Nanobody against an anti-anti-sigma factor from Planctomicrobium piriforme: replacements in the binding loops

The target is an anti-anti-sigma factor from Planctomicrobium piriforme, and the binder is a nanobody.

Target sequence: MTGMQSSFFEVQQHGDVALLVLTPDRMTEEENLEQLDRDWVALTDTYQIRHIVLDLSAVQYMTSAAIAKLIALHRRLVRNEGQLVLCSLQPEVTGTLATSHLLSYFKVAGTPAEALALYA

Starting nanobody sequence: QVQLVESGGGLVQAGASLRLSCAASGSDFNSPISILGWYRQAPGKQRELVAAIYIFINKINYADSVKGRFTISRDRAKNMVYLQMNSLKPEDTAVYYCNFEYLRGGKTYNSWGQGTQVTVSS

Modelled complex:
Amino acid sequence: MTGMQSSFFEVQQHGDVALLVLTPDRMTEEENLEQLDRDWVALTDTYQIRHIVLDLSAVQYMTSAAIAKLIALHRRLVRNEGQLVLCSLQPEVTGTLATSHLLSYFKVAGTPAEALALYA
Amino acid sequence: QVQLVESGGGLVQAGASLRLSCAASGSDFNSPISILGWYRQAPGKQRELVAAIYIFINKINYADSVKGRFTISRDRAKNMVYLQMNSLKPEDTAVYYCNFEYLRGGKTYNSWGQGTQVTVSS
Repeated sequence: MTGMQSSFFEVQQHGDVALLVLTPDRMTEEENLEQLDRDWVALTDTYQIRHIVLDLSAVQYMTSAAIAKLIALHRRLVRNEGQLVLCSLQPEVTGTLATSHLLSYFKVAGTPAEALALYA
Repeated sequence: QVQLVESGGGLVQAGASLRLSCAASGSDFNSPISILGWYRQAPGKQRELVAAIYIFINKINYADSVKGRFTISRDRAKNMVYLQMNSLKPEDTAVYYCNFEYLRGGKTYNSWGQGTQVTVSS
């Protein structure tokens, strides 16, 4: 897939599912998180994308501010009758979500292929 | 960057049909996160959406005033966007603009054509 790139994720199109591969290894800086959130709002609200897989394979850890942005994305998608699937979580991110009681809140798959299969 | 050139406007009688064309060029026209649209602006009014194709989700949306009469389409091989306008009414008189909106590098970009005049006489 060619075309669009965000400074914080790459997009692959799989039918009507957008696979977003996050590029930062640390989701910590407030300015970067606000730009990422603006990009996600555009995808859901302007471009009406309803089905997202978020590939966190590059992400080594997240702050509570970053988790808040994930929660906001999930809520926007659910409100718009869509879905968010997270995949490729590293152990530290898995632990952070587990400690925050959010692993069952999000739909999580092991790999991008498994996540995409949930939309089939 | 995307350049758009409209054609096909003119003066027609009420009830007639007209087909607008929009020739697109530029590397960003292949962006999957994008919207192809036709807008119109009548004298003294704000520009309004007529029809749009939401490219990623392959969904078409029409303004209520044109539903059932107008059809947006595209020919991806020729980089053309079309607006077929049937059962034209004097209220459809406006300058019609082709638009391509896309997301690149975290920013939304808009490209507009120069517009083509459609005049529908009663």

Structures and binding outcomes here are all computed, and no measured affinities stand behind them. Residues are numbered sequentially along each chain as shown.

The first mutant carried P32T and S34D, both in CDR1 of the nanobody. In the parent, which was the starting design, P32 packed against the target's M1 and S34 lightly brushed its Y47. Predicted affinity was far lower, and the parent stayed as it was. The model found no dependable placement for the mutant, so its new contacts can't be read. One possible reason is that D34 put a negative charge beside the aromatic Y47, but P32T changed at the same time.

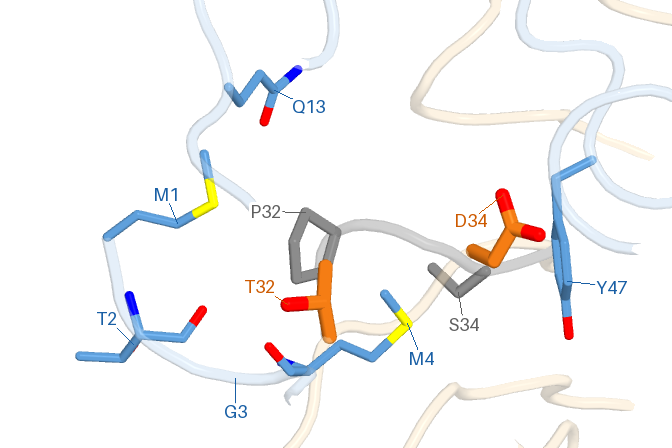
Close-up of P32T and S34D laid onto the earlier design's pose, with old side chains gray, new ones orange and target residues blue, including M1, M4 and Y47. Here and below, any dashes link polar atoms that lie close in one sampled model; some don't hold up in repeat predictions, and the text doesn't count them.

Next came S34A in CDR1 with G106Y in CDR3. S34 grazed the target's Y47, while G106 made a hydrogen bond to Q35 through its own backbone. Predicted binding was about the same, and the starting design remained the parent. A34 still grazed Y47. Y106 lost the backbone hydrogen bond but laid its ring against the target's S6, S7 and Q35, so a gain and a loss may have roughly cancelled.

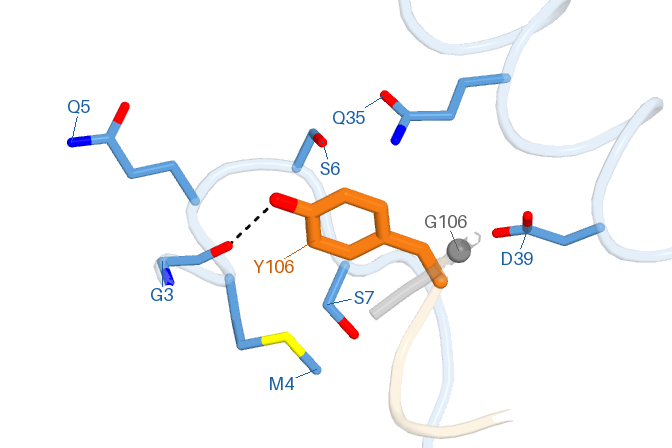
Close-up of G106Y, with target residues including S6, S7 and Q35.

The third mutant combined two CDR3 replacements, G105T and T108I. G105 had only slight contact with the target's S6 and S7, and T108 only slight contact with Y47. Predicted affinity was higher, so this mutant became the parent. T105 now packed against S6, S7 and F8, and I108 touched A42 as well as Y47, though lightly. Elsewhere, the nanobody's E101 gained a hydrogen bond to Y47, Y54 packed on Y47, and G106's backbone hydrogen bond moved from Q35 to D39. Both new side chains are larger than the old ones, which probably helped fill space, but the two weren't tested apart.

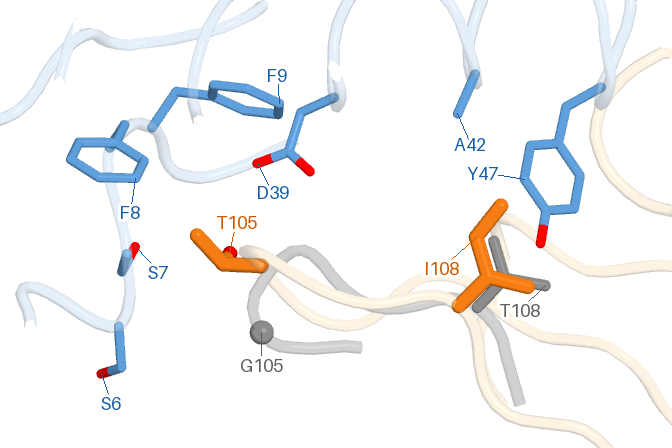
Close-up of G105T and T108I, with target residues including S6, S7, F8, A42 and Y47.

Then S34V was paired with Y54F in CDR2. S34 brushed the target's Y47, and Y54 packed against Y47 and Q48. Predicted binding was far weaker, and the parent was kept. No trustworthy pose emerged. F54 keeps the ring but loses the hydroxyl, and V34 is bulkier and less polar than serine; either could have done the damage.

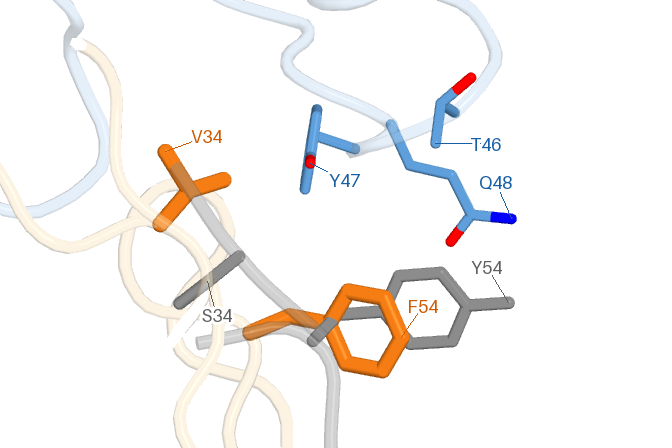
Close-up of Y54F and S34V, with target residues T46, Y47 and Q48.

The next mutant brought E101Q and L103F, both in CDR3. E101 hydrogen-bonded to the target's Y47. L103 packed on A42, L43 and Y47 and made a backbone hydrogen bond to Y47. Predicted affinity came out higher, and the mutant became the new parent. Q101 kept the hydrogen bond to Y47 without carrying a charge, while F103 packed on D39, L43 and Y47. Some contacts disappeared, among them I33 on L43 and Y54 on Y47. The larger aromatic surface at 103 may have outweighed those losses, though E101Q shares any credit.

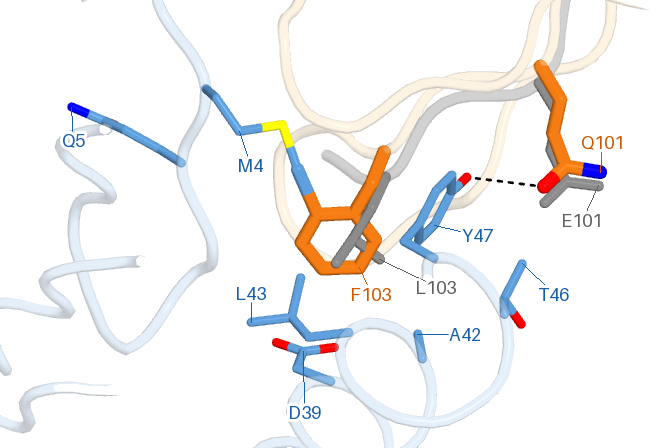
Close-up of L103F and E101Q, with target residues including D39, A42, L43 and Y47.

S34R and I108T followed. S34 still grazed the target's Y47, and I108 now packed firmly on that same tyrosine. Predicted affinity was far lower, so the parent did not change. The mutant's placement was too uncertain to interpret. T108 undid an earlier replacement and gave up greasy surface facing Y47, while R34 added a long, charged side chain; both are plausible causes.

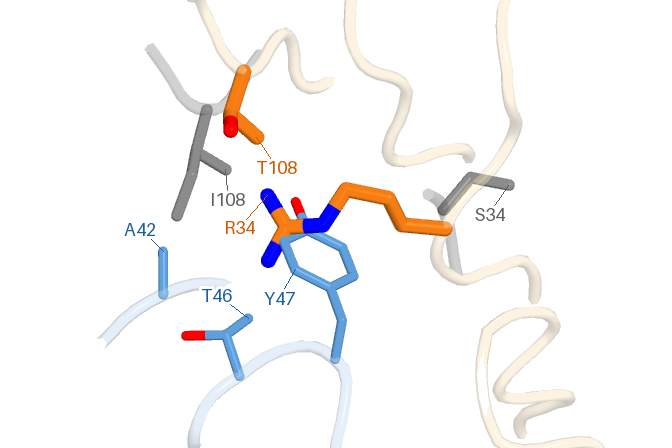
Close-up of S34R and I108T laid onto the earlier design's pose, with target residues A42, T46 and Y47.

Another CDR3 pair was Q101N with T105P. Q101 held its hydrogen bond to the target's Y47, and T105 lightly touched S6 and S7. Predicted binding was far weaker, and the parent stood. No reliable pose was available. Asparagine has the same amide as glutamine on a shorter side chain, so it may not have reached Y47, but proline also stiffens the backbone.

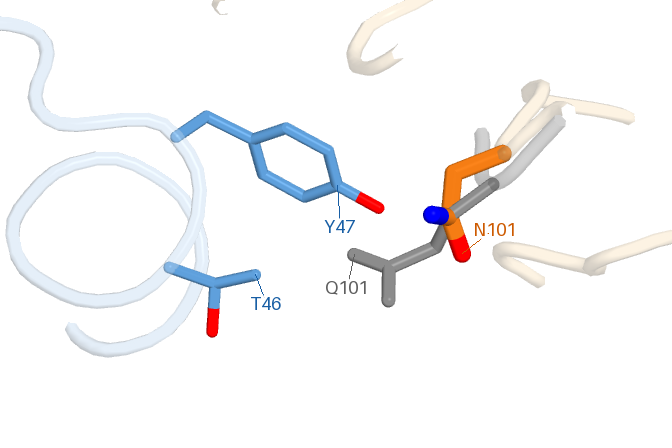
Close-up of Q101N laid onto the earlier design's pose, with target residues T46 and Y47.

Y54W and I108R were tried together. Y54 packed on the target's Q48, and I108 on Y47. The prediction was far weaker binding, and the parent was retained. Again the pose could not be pinned down. Tryptophan is bulkier than tyrosine, and arginine swaps a greasy side chain for a charged one against Y47. The second change looks the more disruptive, but that is only an inference.

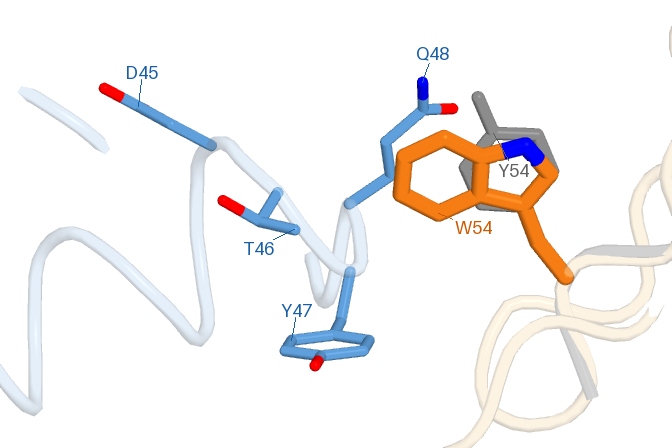
Close-up of Y54W laid onto the earlier design's pose, with target residues D45, T46, Y47 and Q48.

I57T in CDR2 was then joined to T105P in CDR3. I57 packed on the target's Q48, and T105 touched S6 and S7 lightly. Predicted affinity was lower, though not drastically, and the parent carried on. The nanobody shifted on the target: T57 merely skimmed Y47 and Q48, P105 packed on F9, and K59 lost its hydrogen bond to Q48. Threonine offers less greasy surface than isoleucine, which may explain part of the loss.

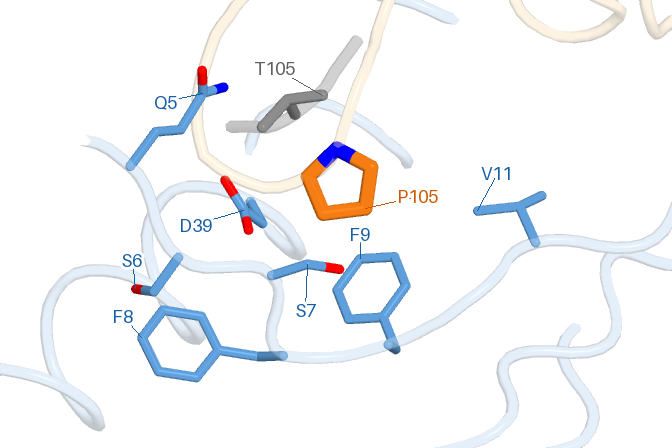
Close-up of T105P, with target residues including S6, S7, F8 and F9.

The following mutant held two CDR1 replacements, N30A and I35Y. N30 had no steady contact with the target, whereas I35 packed on Y47. Predicted binding was far weaker, and the parent remained. The model gave no firm pose. Since N30 wasn't touching the target, the much larger, more polar tyrosine at 35 is the likelier culprit, perhaps for lack of room.

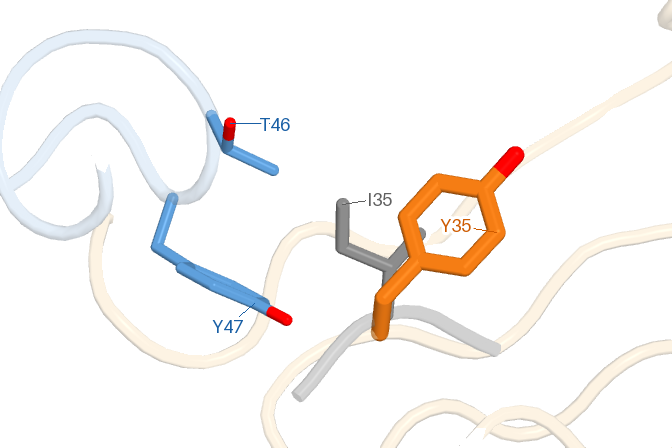
Close-up of I35Y laid onto the earlier design's pose, with target residues T46 and Y47.

Y54T and F56L both fell in CDR2. Y54 packed on the target's Q48, while F56 covered Q13, D16, V17, A18 and I49. Predicted affinity dropped far below the parent's, and the parent was kept. No contacts could be assigned with confidence. Both replacements removed an aromatic ring, so lost packing surface is a reasonable explanation, without saying which ring mattered more.

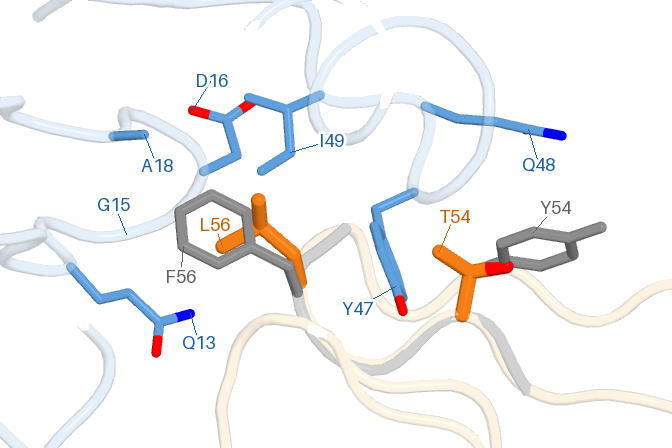
Close-up of F56L and Y54T laid onto the earlier design's pose, with target residues including Q13, D16, A18, Q48 and I49.

T105N and N110D were next, both in CDR3. T105 touched the target's S6 and S7 lightly, and N110 made no steady contact. Predicted binding was stronger, so this became the parent. N105 formed a backbone-to-backbone hydrogen bond with Q5, and the nanobody's I33 regained packing on L43. D110 still touched nothing steadily. The new hydrogen bond is a plausible source of the gain, but N110D can't be ruled out as a contributor.

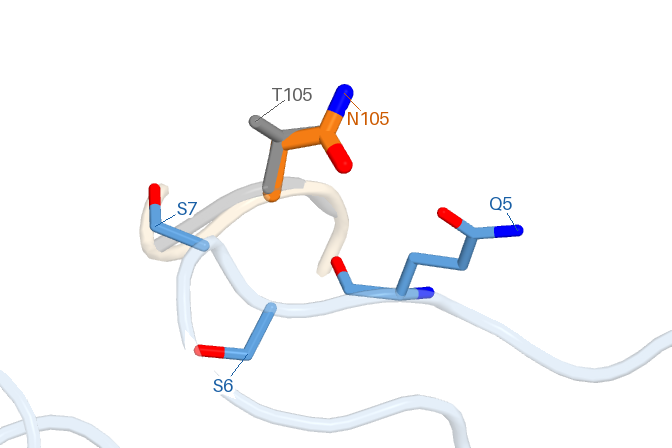
Close-up of T105N, with target residues Q5, S6 and S7.

From that parent, Q101N was combined with N105P. Q101 hydrogen-bonded to the target's Y47, and N105 shared its backbone hydrogen bond with Q5. Predicted affinity was far lower, and the parent was unchanged. The pose was left unresolved. Proline limits both backbone shape and backbone hydrogen bonding, which fits poorly with the bond at 105, and the shorter N101 may have hurt too.

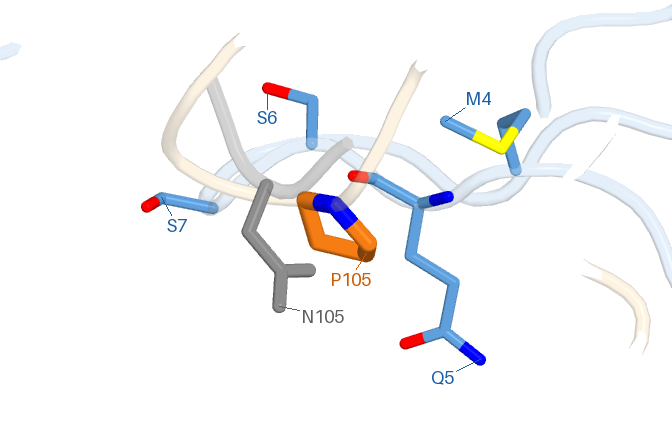
Close-up of N105P laid onto the earlier design's pose, with target residues M4, Q5, S6 and S7.

P32V in CDR1 and Y102F in CDR3 were made together. P32 packed on the target's M4, and Y102 lightly touched M4 and Y47. Predicted binding was far weaker; the parent held its place. No settled pose came back. Valine lacks proline's rigid ring and phenylalanine lacks tyrosine's hydroxyl, but the contacts don't show which loss counted.

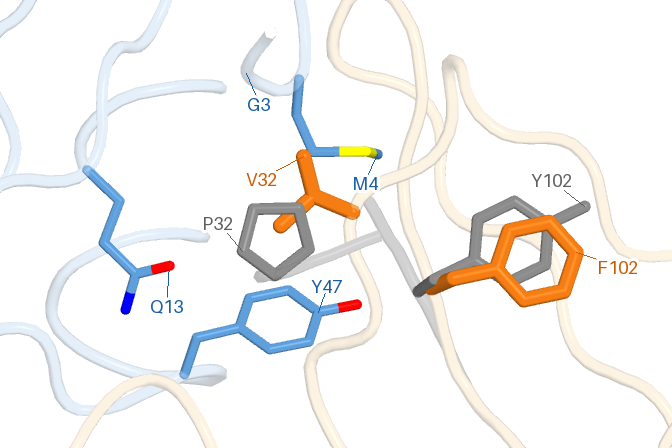
Close-up of P32V and Y102F laid onto the earlier design's pose, with target residues including M4 and Y47.

S31I and I108L came next. S31 grazed the target's M4, and I108 packed on Y47. Predicted affinity was far lower, leaving the parent in place. This time contacts could be read: I31 had no steady contact, L108 packed on both A42 and Y47, and Q101 lost its hydrogen bond to Y47. That lost bond may have contributed, but the contacts alone don't account for so large a drop.

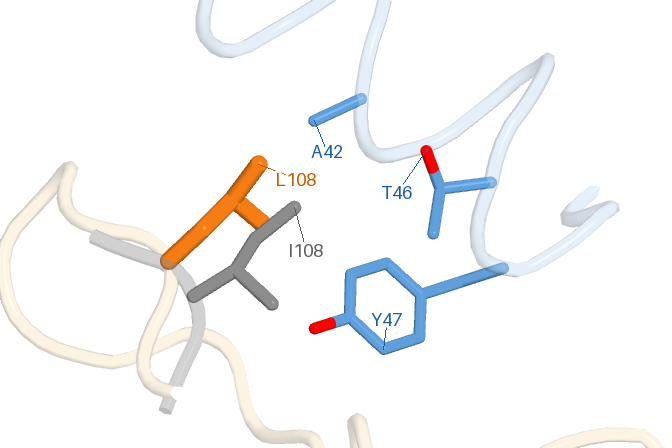
Close-up of I108L, with target residues A42, T46 and Y47.

S31G was then paired with F103Y. S31 brushed the target's M4, while F103 packed on D39, A42, L43 and Y47 and made a backbone hydrogen bond to Y47. Predicted binding was far weaker, and the parent stayed. The mutant could not be placed reliably. Tyrosine adds a polar hydroxyl to a ring that sat partly against greasy side chains, a possible cost, though S31G may have mattered as well.

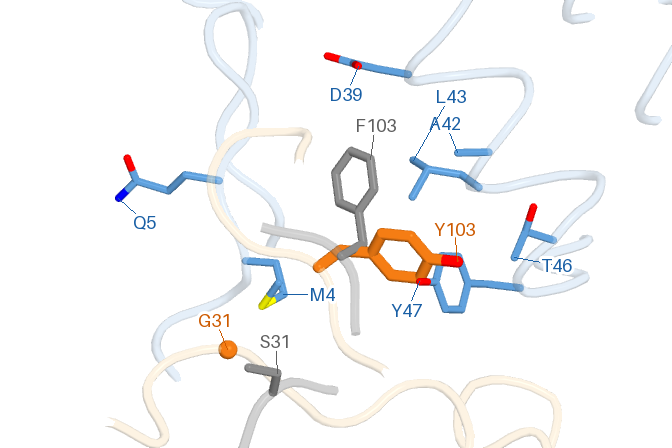
Close-up of F103Y and S31G laid onto the earlier design's pose, with target residues including D39, A42, L43 and Y47.

The last mutant carried Y54N and N105D. Y54 packed on the target's Q48, and N105 shared a backbone hydrogen bond with Q5. Predicted affinity was far lower, and the parent was not replaced. Its pose was not dependable. N54 gave up the aromatic ring and D105 introduced a negative charge, so either replacement might be responsible.

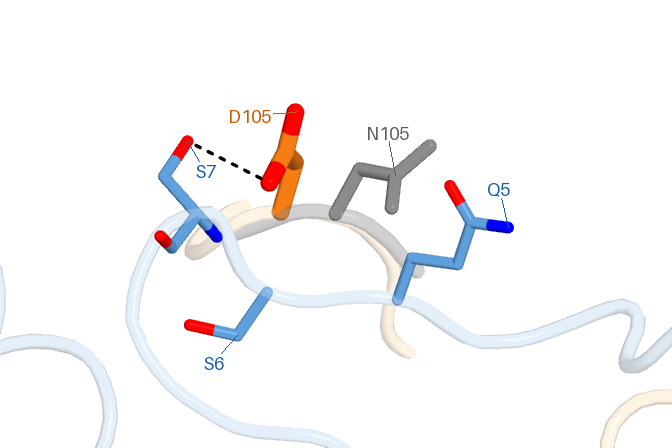
Close-up of N105D, with target residues Q5, S6 and S7.

The overall best was therefore the mutant with T105N and N110D, built on the earlier gains. It differs from the starting nanobody by E101Q, L103F, G105N, T108I and N110D, and its predicted affinity is far higher. Confidence in the modelled interface is only moderate.

Final nanobody sequence: QVQLVESGGGLVQAGASLRLSCAASGSDFNSPISILGWYRQAPGKQRELVAAIYIFINKINYADSVKGRFTISRDRAKNMVYLQMNSLKPEDTAVYYCNFQYFRNGKIYDSWGQGTQVTVSS

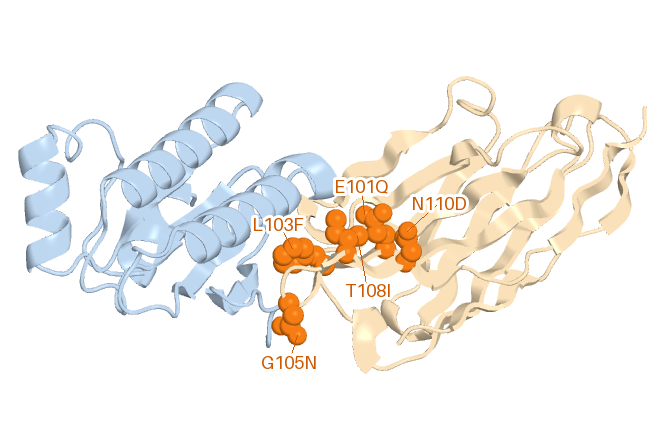
The whole final complex, with the target pale blue, the nanobody pale orange and the side chains that differ from the start shown as orange spheres.

As for what this target wants from a binder, the predictions favor a greasy, partly aromatic surface centered on the target's Y47 and L43, with a few well-placed hydrogen bonds around it. On the nanobody, F103 covers D39, A42, L43 and Y47, and phenylalanine looks like the best choice tried there. I33, I35 and I108 add greasy contacts around Y47. At 108, isoleucine arrived with a gain, while mutants with threonine, arginine or leucine fell far behind, so shape may matter as well as greasiness.

In CDR2, F56 spans Q13, D16, V17, A18 and I49, while Y54 and I57 pack on Q48 and K59 hydrogen-bonds to it. The predictions favor keeping the tyrosine at 54: every mutant with phenylalanine, tryptophan, threonine or asparagine there did far worse, though each had a second replacement. At 101, an uncharged side chain long enough to hydrogen-bond to Y47 seems best. Glutamine fits, while asparagine did far worse both times, always alongside proline at 105.

Position 105 suits a residue that can meet Q5 through its backbone. Asparagine is favored; proline never helped, and aspartate came with a large loss. Position 34 seems to want a small side chain, since alanine was tolerated while mutants with aspartate, valine or arginine did far worse. P32 is best left alone on present evidence, as is S31. Because every mutant carried two replacements, these are leanings rather than rules, and single replacements would be the way to separate them.